# Minibinder design review: DinB family protein

The target is a DinB family protein from Gemmatimonadaceae bacterium.

Target sequence: MANAHSQITEIIASLNAAEQRLIALAARTDAENWTIRHRPDSWSIAECVEHLNMTSRAFIPLIRSALENDQSRSDAPGHKFKRDTAGFMLSAMVGPLRKIGQTRIGRVKTTAEFEPKDLIPKNASVADFSKLQTVLIHLIRGSERRPLSDIKIVSPFGGKLRYNLFSAYTILPRHQHRHLQQAEAVWK

Starting binder: MSEEARNLVAAFKYMVEQVEEDDDDDGDDEDERVVEVIATLAEVGEEFPDLRPVLSLLASYYLRRRRR

This is the structural model for those sequences.
């Protein structure tokens, strides 16, 4: 049952679910609670969302460049894509928290480049997320027939980690759901 | 050592560096941090069984250095 098309469809579905999750959070959160840090050592909802937008802005040009620079294949076998080891480990590190009962907030430190610096109004942040999500989904859907297990990028998260595009596509929604989980927990 | 093994070691070192830079010094957090690292290595071993020997070495390395 699993094949390249179904794998891409699942990734896109997860990205769409993340957007709906954000819209729901925004609908139930007023502007003041969006921007205030409930605890001074923890991100506000605004900071979580801006971190996601900064991440998407960093990934999009890397994905575009990788696809442009490797045009040698257009007829991949069509079975299914595989994550590489570095991508798999990073995906596990940045994904939603395990049920062991403690949050992983702050356990994988965000590099200074991705630390949110400015407070962005709620409506602007949500509009930015939706725009970036549309671009991401368009790129991912349009690359379905490319050899995603073989095309590599250098992670924007640092460490000069290299992983394939399919890994990057699995990292993005897991990272989004992780920080949306964090944002949803700010006022709980 | 294969390219996959080298990439795995690099990703592991990155993970350990990120976890160690966390300012949270709660002792309960250290035990949970160890659980998270070991659980992650186990997940990688399920996905990449041929790398289990390397993962075992990484787990031993991590557990040794935390004994301070």
């Amino acid at each position: 049952m699993a094949n390249a098309h179904s794998q891409i469809t699942e990734i896109i579905a997860s990205l769409n679910a993340a957007e709906q999750r954000l819209i729901a959070l925004a609908a139930r959160t007023d502007a003041e609670n969006w921007t205030i840090r409930h605890r001074p050592d923890s991100w506000s909802i605004a900071e979580c969302v801006e971190h996601l937008n900064m991440t998407s802005r960093a990934f999009i040009p890397l994905i575009r460049s990788a696809l442009e620079n490797d045009q040698s294949r257009s007829d991949a076998p069509g079975h299914k894509f595989k994550r590489d080891t570095a991508g798999f480990m990073l995906s596990a590190m940045v994904g939603p928290l395990r049920k062991i009962g403690q949050t992983r907030i702050g356990r994988v430190k965000t590099t200074a480049e991705f630390e949110p610096k400015d407070l962005i109004p709620k409506n602007a942040s949500v509009a930015d997320f939706s725009k970036l999500q549309t671009v991401l989904i368009h790129l991912i859907r349009g690359s379905e027939r490319r050899p995603l297990s073989d095309i590599k990028i250098v992670s924007p998260f640092g460490g000069k980690l290299r992983y394939n595009l399919f890994s990057a596509y699995t990292i993005l929604p897991r990272h989004q759901h992780r920080h949306l989980q964090q944002a949803e927990a700010v006022w709980k | 050592m294969s390219e996959e093994a080298r990439n795995l070691v690099a990703a592991f070192k990155y993970m350990v560096e990120q976890v160690e830079e966390d300012d949270d010094d709660d002792g309960d957090d250290e035990d949970e941090r160890v659980v998270e690292v070991i659980a992650t290595l186990a997940e990688v071993g399920e996905e990449f069984p041929d790398l289990r020997p390397v993962l075992s070495l990484l787990a031993s390395y991590y557990l040794r250095r935390r004994r301070r």

All structures here are computer models, and every effect on binding is predicted from them rather than measured.

## The face around target T85 and M89

In step 1, L8F/F48I appears to leave the modelled binder worse at binding. Binder L8, in helix 1, and F48, in a loop, both rest on target T85, and F48 also covers target D84 and F88. The variant has no reliable pose, so neither mutation can be singled out, and both are dropped.

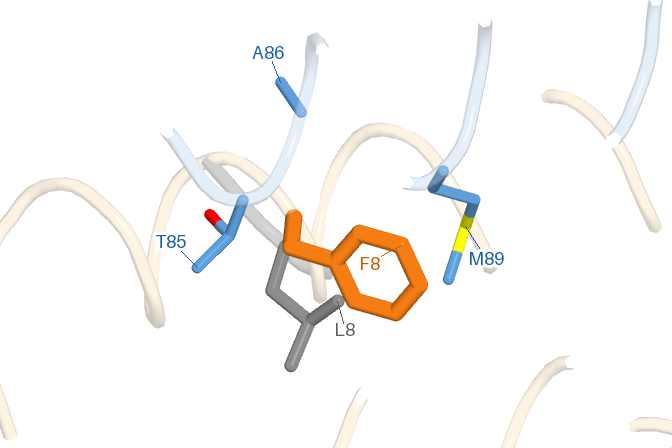
L8F overlaid on the earlier pose near target T85, A86 and M89, with the old side chain gray, the new one orange and target residues blue. Each close-up shows one of several predicted models, with close polar atoms joined by dashes; the text follows the consensus of the predictions, so the two can differ.

In step 2, the predicted affinity of A11L comes out behind the starting design. Binder A11 lies against target A86 and M89. With leucine the model cannot place the binder confidently, perhaps because the space only fits a small side chain. Alanine stays.

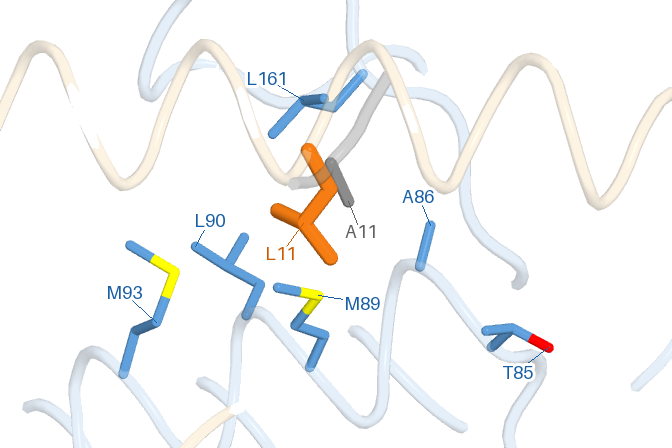
A11L near target A86, M89 and L90.

In step 3, Y14H/E47M is predicted to be unfavorable for binding. Binder Y14 nestles among target L90, M93, G158, G159 and L161 and hydrogen-bonds to the target's F157 backbone, while binder E47 leans on target F88. The smaller, more polar histidine may suit that pocket poorly, but the pose is uncertain and either mutation could be responsible. Neither is kept.

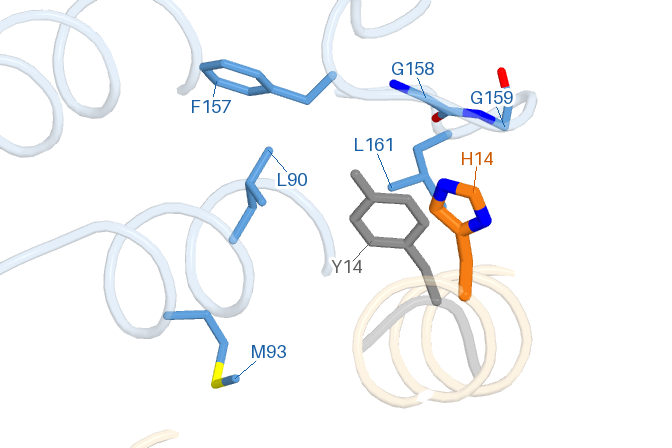
Y14H among target L90, M93, F157 and L161.

## Helices 2 and 3 and their neighbors

In step 4, E36T appears to make the modelled binder far better at binding. Binder E36, in helix 2, forms salt bridges with target R98 and R104; threonine instead sits against target G106 and hydrogen-bonds to its backbone. The shorter side chain may let the chains settle closer. Binder Q18 also gains a backbone hydrogen bond with target K109, and binder E3 pairs with target R162, though binder F12 leaves target M89. E36T is carried forward.

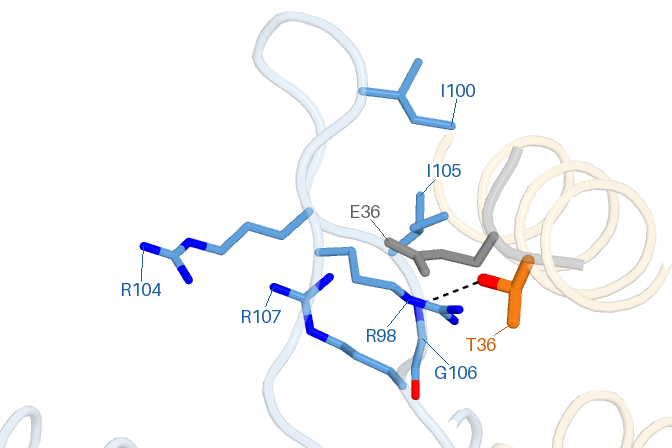
E36T near target R98, R104 and G106.

In step 5, the predicted affinity of L51A comes out ahead of the best design so far. Binder L51, in helix 3, presses on target T85, which alanine hardly reaches. Binder E32 gains packing against target R104, while binder E43 loses packing against target R98. Relief of crowding is possible, but the contacts do not clearly explain the gain. L51A is kept.

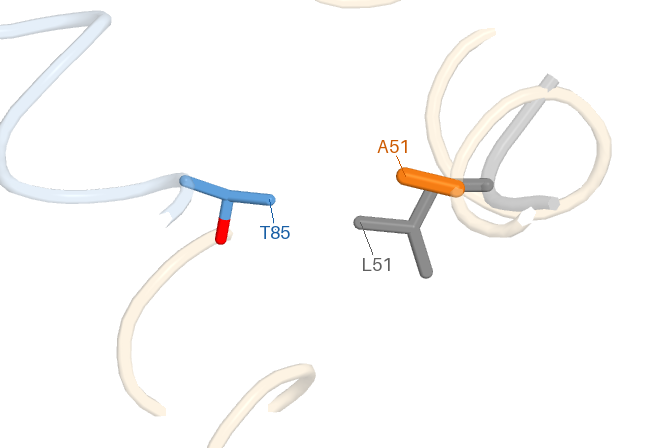
L51A beside target T85.

In step 6, L8R/A39Q is predicted to be strongly unfavorable. Arginine puts a charge where binder L8 meets target T85, and glutamine adds bulk where binder A39 grazes target I100 and I105. Either could disrupt the fit, and no dependable pose emerges. Both are discarded.

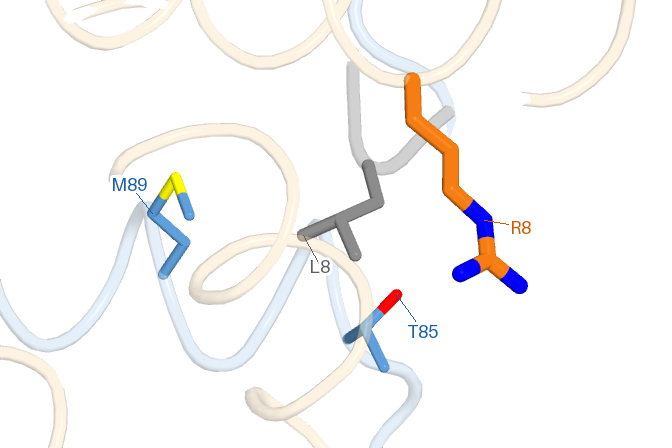
L8R overlaid on the earlier pose near target T85 and M89.

In step 7, D22A/V35L appears to improve binding in the model. In the binder's loop, D22 only brushes target R107, whereas alanine packs against target R107 and V108. Leucine at binder position 35 shifts contact from target I105 to T103. Binder L8 and F12 now meet target M89, and binder D24 pairs with target R107. Closer nonpolar packing may account for the gain, though neither mutation is tested alone. Both are carried forward.

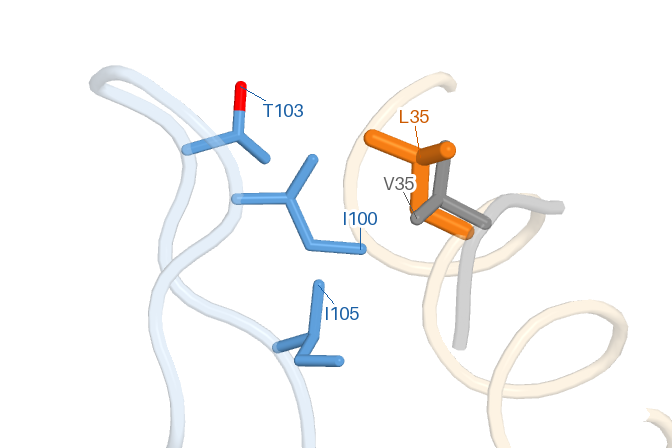
V35L near target I100, T103 and I105.

## The edges of the patch at target T85 and F88

In step 8, the predicted affinity of F48R falls behind the best design so far. Binder F48 spans target R83, D84, T85 and F88. Arginine reaches target K82 and T85 and hydrogen-bonds to the target's R83 backbone, but gives up F88. That bond probably cannot replace the ring's broad packing. Phenylalanine stays.

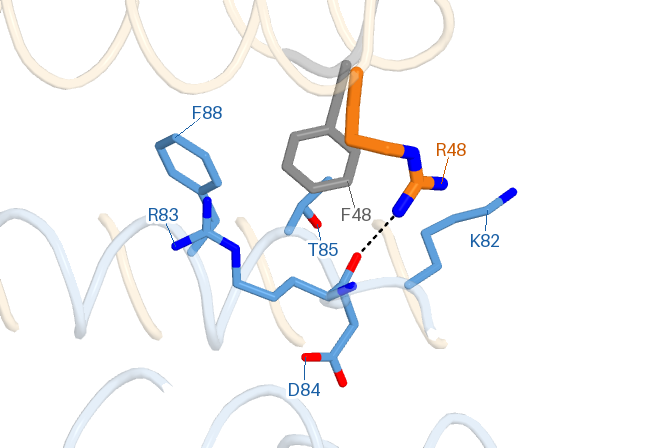
F48R near target K82, R83, T85 and F88.

In step 9, T40V is predicted to be roughly neutral. Binder T40 lightly touches target M89, A92 and R98. The similarly sized, nonpolar valine packs against target A92, but binder E32 and L35 lose packing on target R104 and T103, which may offset this. It is not adopted.

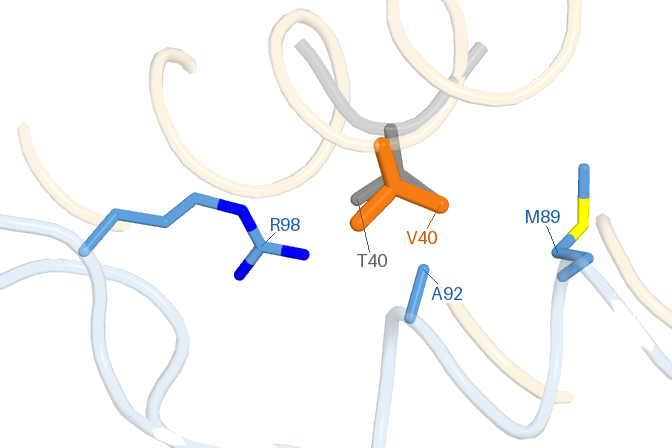
T40V near target M89, A92 and R98.

In step 10, E4D appears to leave modelled binding about the same. Binder E4, early in helix 1, hydrogen-bonds to target T85 but lies near the like-charged target D84. The shorter aspartate trades these for a salt bridge with target K152, apparently an even exchange. Glutamate stays.

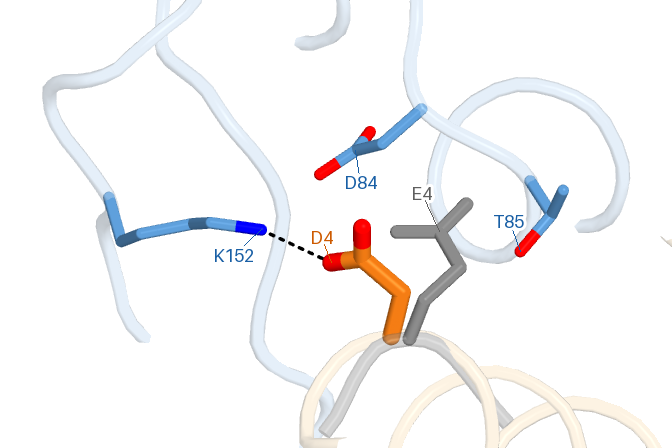
E4D near target D84, T85 and K152.

In step 11, the predicted affinity of E21G comes out about even. Binder E21, late in helix 1, lies along target K109, which glycine scarcely touches. Binder D26 also loses its salt bridges with target R104 and R107, suggesting that these contacts contribute little. The mutation is not kept.

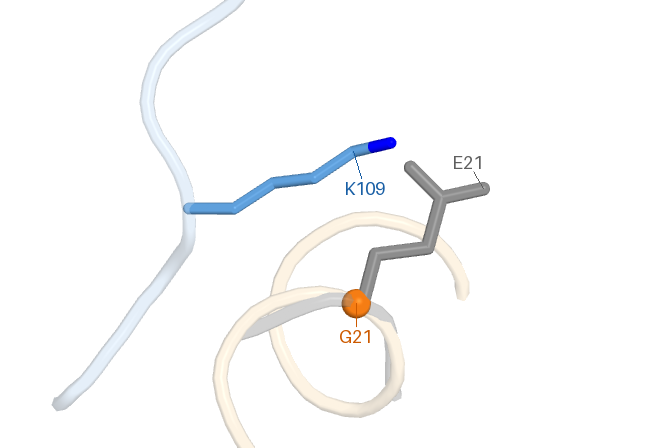
E21G beside target K109.

## Target M89 and the adjoining surfaces

In step 12, F12L is predicted to be strongly unfavorable. Binder F12 packs against target M89, while leucine makes only glancing contact, and binder E4 loses its hydrogen bonds to target T85. The ring may both cover the methionine and help position helix 1. Phenylalanine is retained.

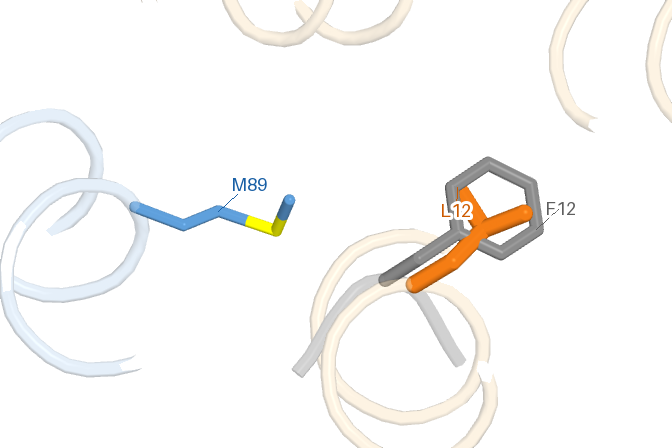
F12L beside target M89.

In step 13, E47L appears to weaken binding in the model. Both side chains at this helix 2 position contact target F88, so local packing does not explain the result. Elsewhere, binder F12 loses target M89 and binder D24 loses its salt bridge with target R107, hinting at a wider shift. Glutamate stays.

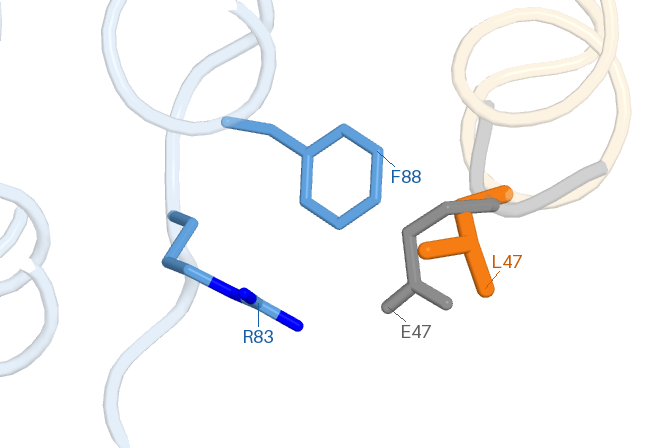
E47L near target R83 and F88.

In step 14, the predicted affinity of L41Y comes out far behind the best design so far. Binder L41 only skims target M89, and tyrosine finds no consistent target contact. Binder L8 loses target T85 and M89, and binder Y14 loses target L90, so the larger ring may disturb how the binder's helices sit together. It is dropped.

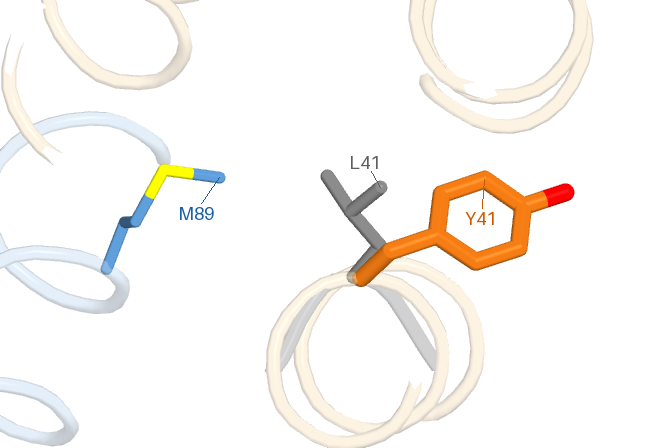
L41Y near target M89.

## Helix 1 and the target loops

In step 15, V19Y is predicted to be unfavorable. Binder V19 just reaches target R107 and V108, and tyrosine packs against both. However, binder Q18 loses its backbone hydrogen bond with target K109, and binder E21 and A22 lose packing on the same loop. The ring may push that loop away. Valine stays.

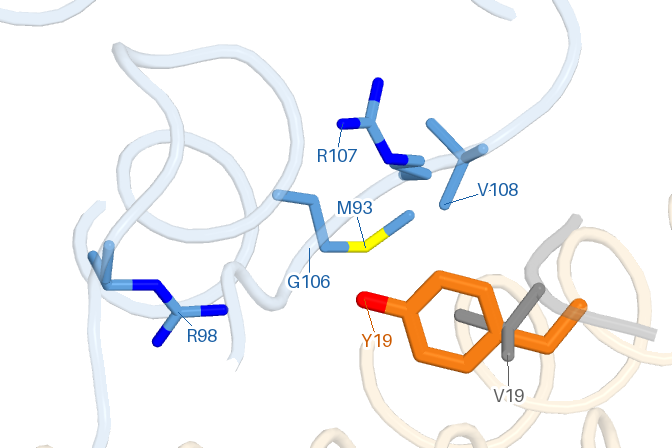
V19Y near target G106, R107 and V108.

In step 16, Y14F/T40V appears to leave modelled binding no better or worse. Phenylalanine keeps binder Y14's packing in the target pocket but loses its hydrogen bonds to target T111 and the F157 backbone. Binder V40 again meets target A92. Since T40V alone is about neutral, the ring seems to matter more than the hydroxyl. Neither mutation is adopted.

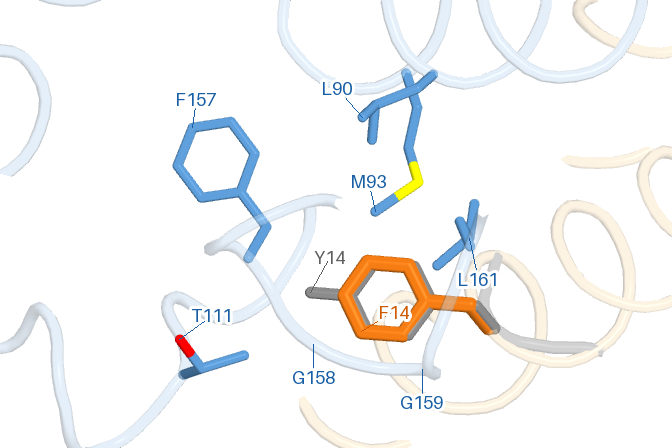
Y14F among target L90, M93, T111, F157 and L161.

## The overall best design

The best design, from step 7, carries D22A/V35L/E36T/L51A. It is predicted to bind far better than the start, with a confidently modelled interface.

Final binder: MSEEARNLVAAFKYMVEQVEEADDDDGDDEDERVLTVIATLAEVGEEFPDARPVLSLLASYYLRRRRR

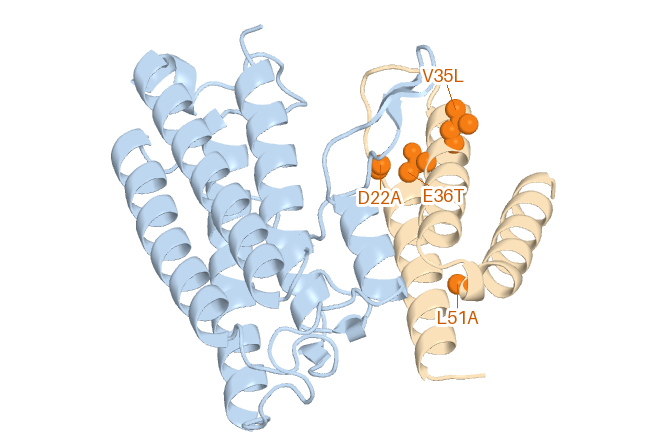
The final complex, with the target pale blue, the binder pale orange and side chains that differ from the start as orange spheres.

## What this target wants from a binder

The predictions favor nonpolar coverage of target T85, F88, M89 and M93 by binder L8, A11, F12, M15, V44 and F48. They favor phenylalanine at binder positions 12 and 48 and a small side chain at 11. At binder position 14, tyrosine or phenylalanine suits the pocket beside target L90 and L161. Leucine at binder position 8 is the cautious choice, although its replacements are only tested in pairs.

Along target T103 to K109, the predictions favor close packing and backbone hydrogen bonds, with threonine at binder position 36 and the A22/L35 combination. Acidic binder residues face target R98, R104 and R107, but individual salt bridges can be lost without a predicted cost. Alanine is preferred to leucine at binder position 51, and positions 4, 21 and 40 tolerate the substitutions tried.

The modelled results argue against added bulk at binder positions 11, 19 and 41, and against leucine at 12 or 47 and arginine at 48. They favor a new contact only when the surrounding fit is preserved.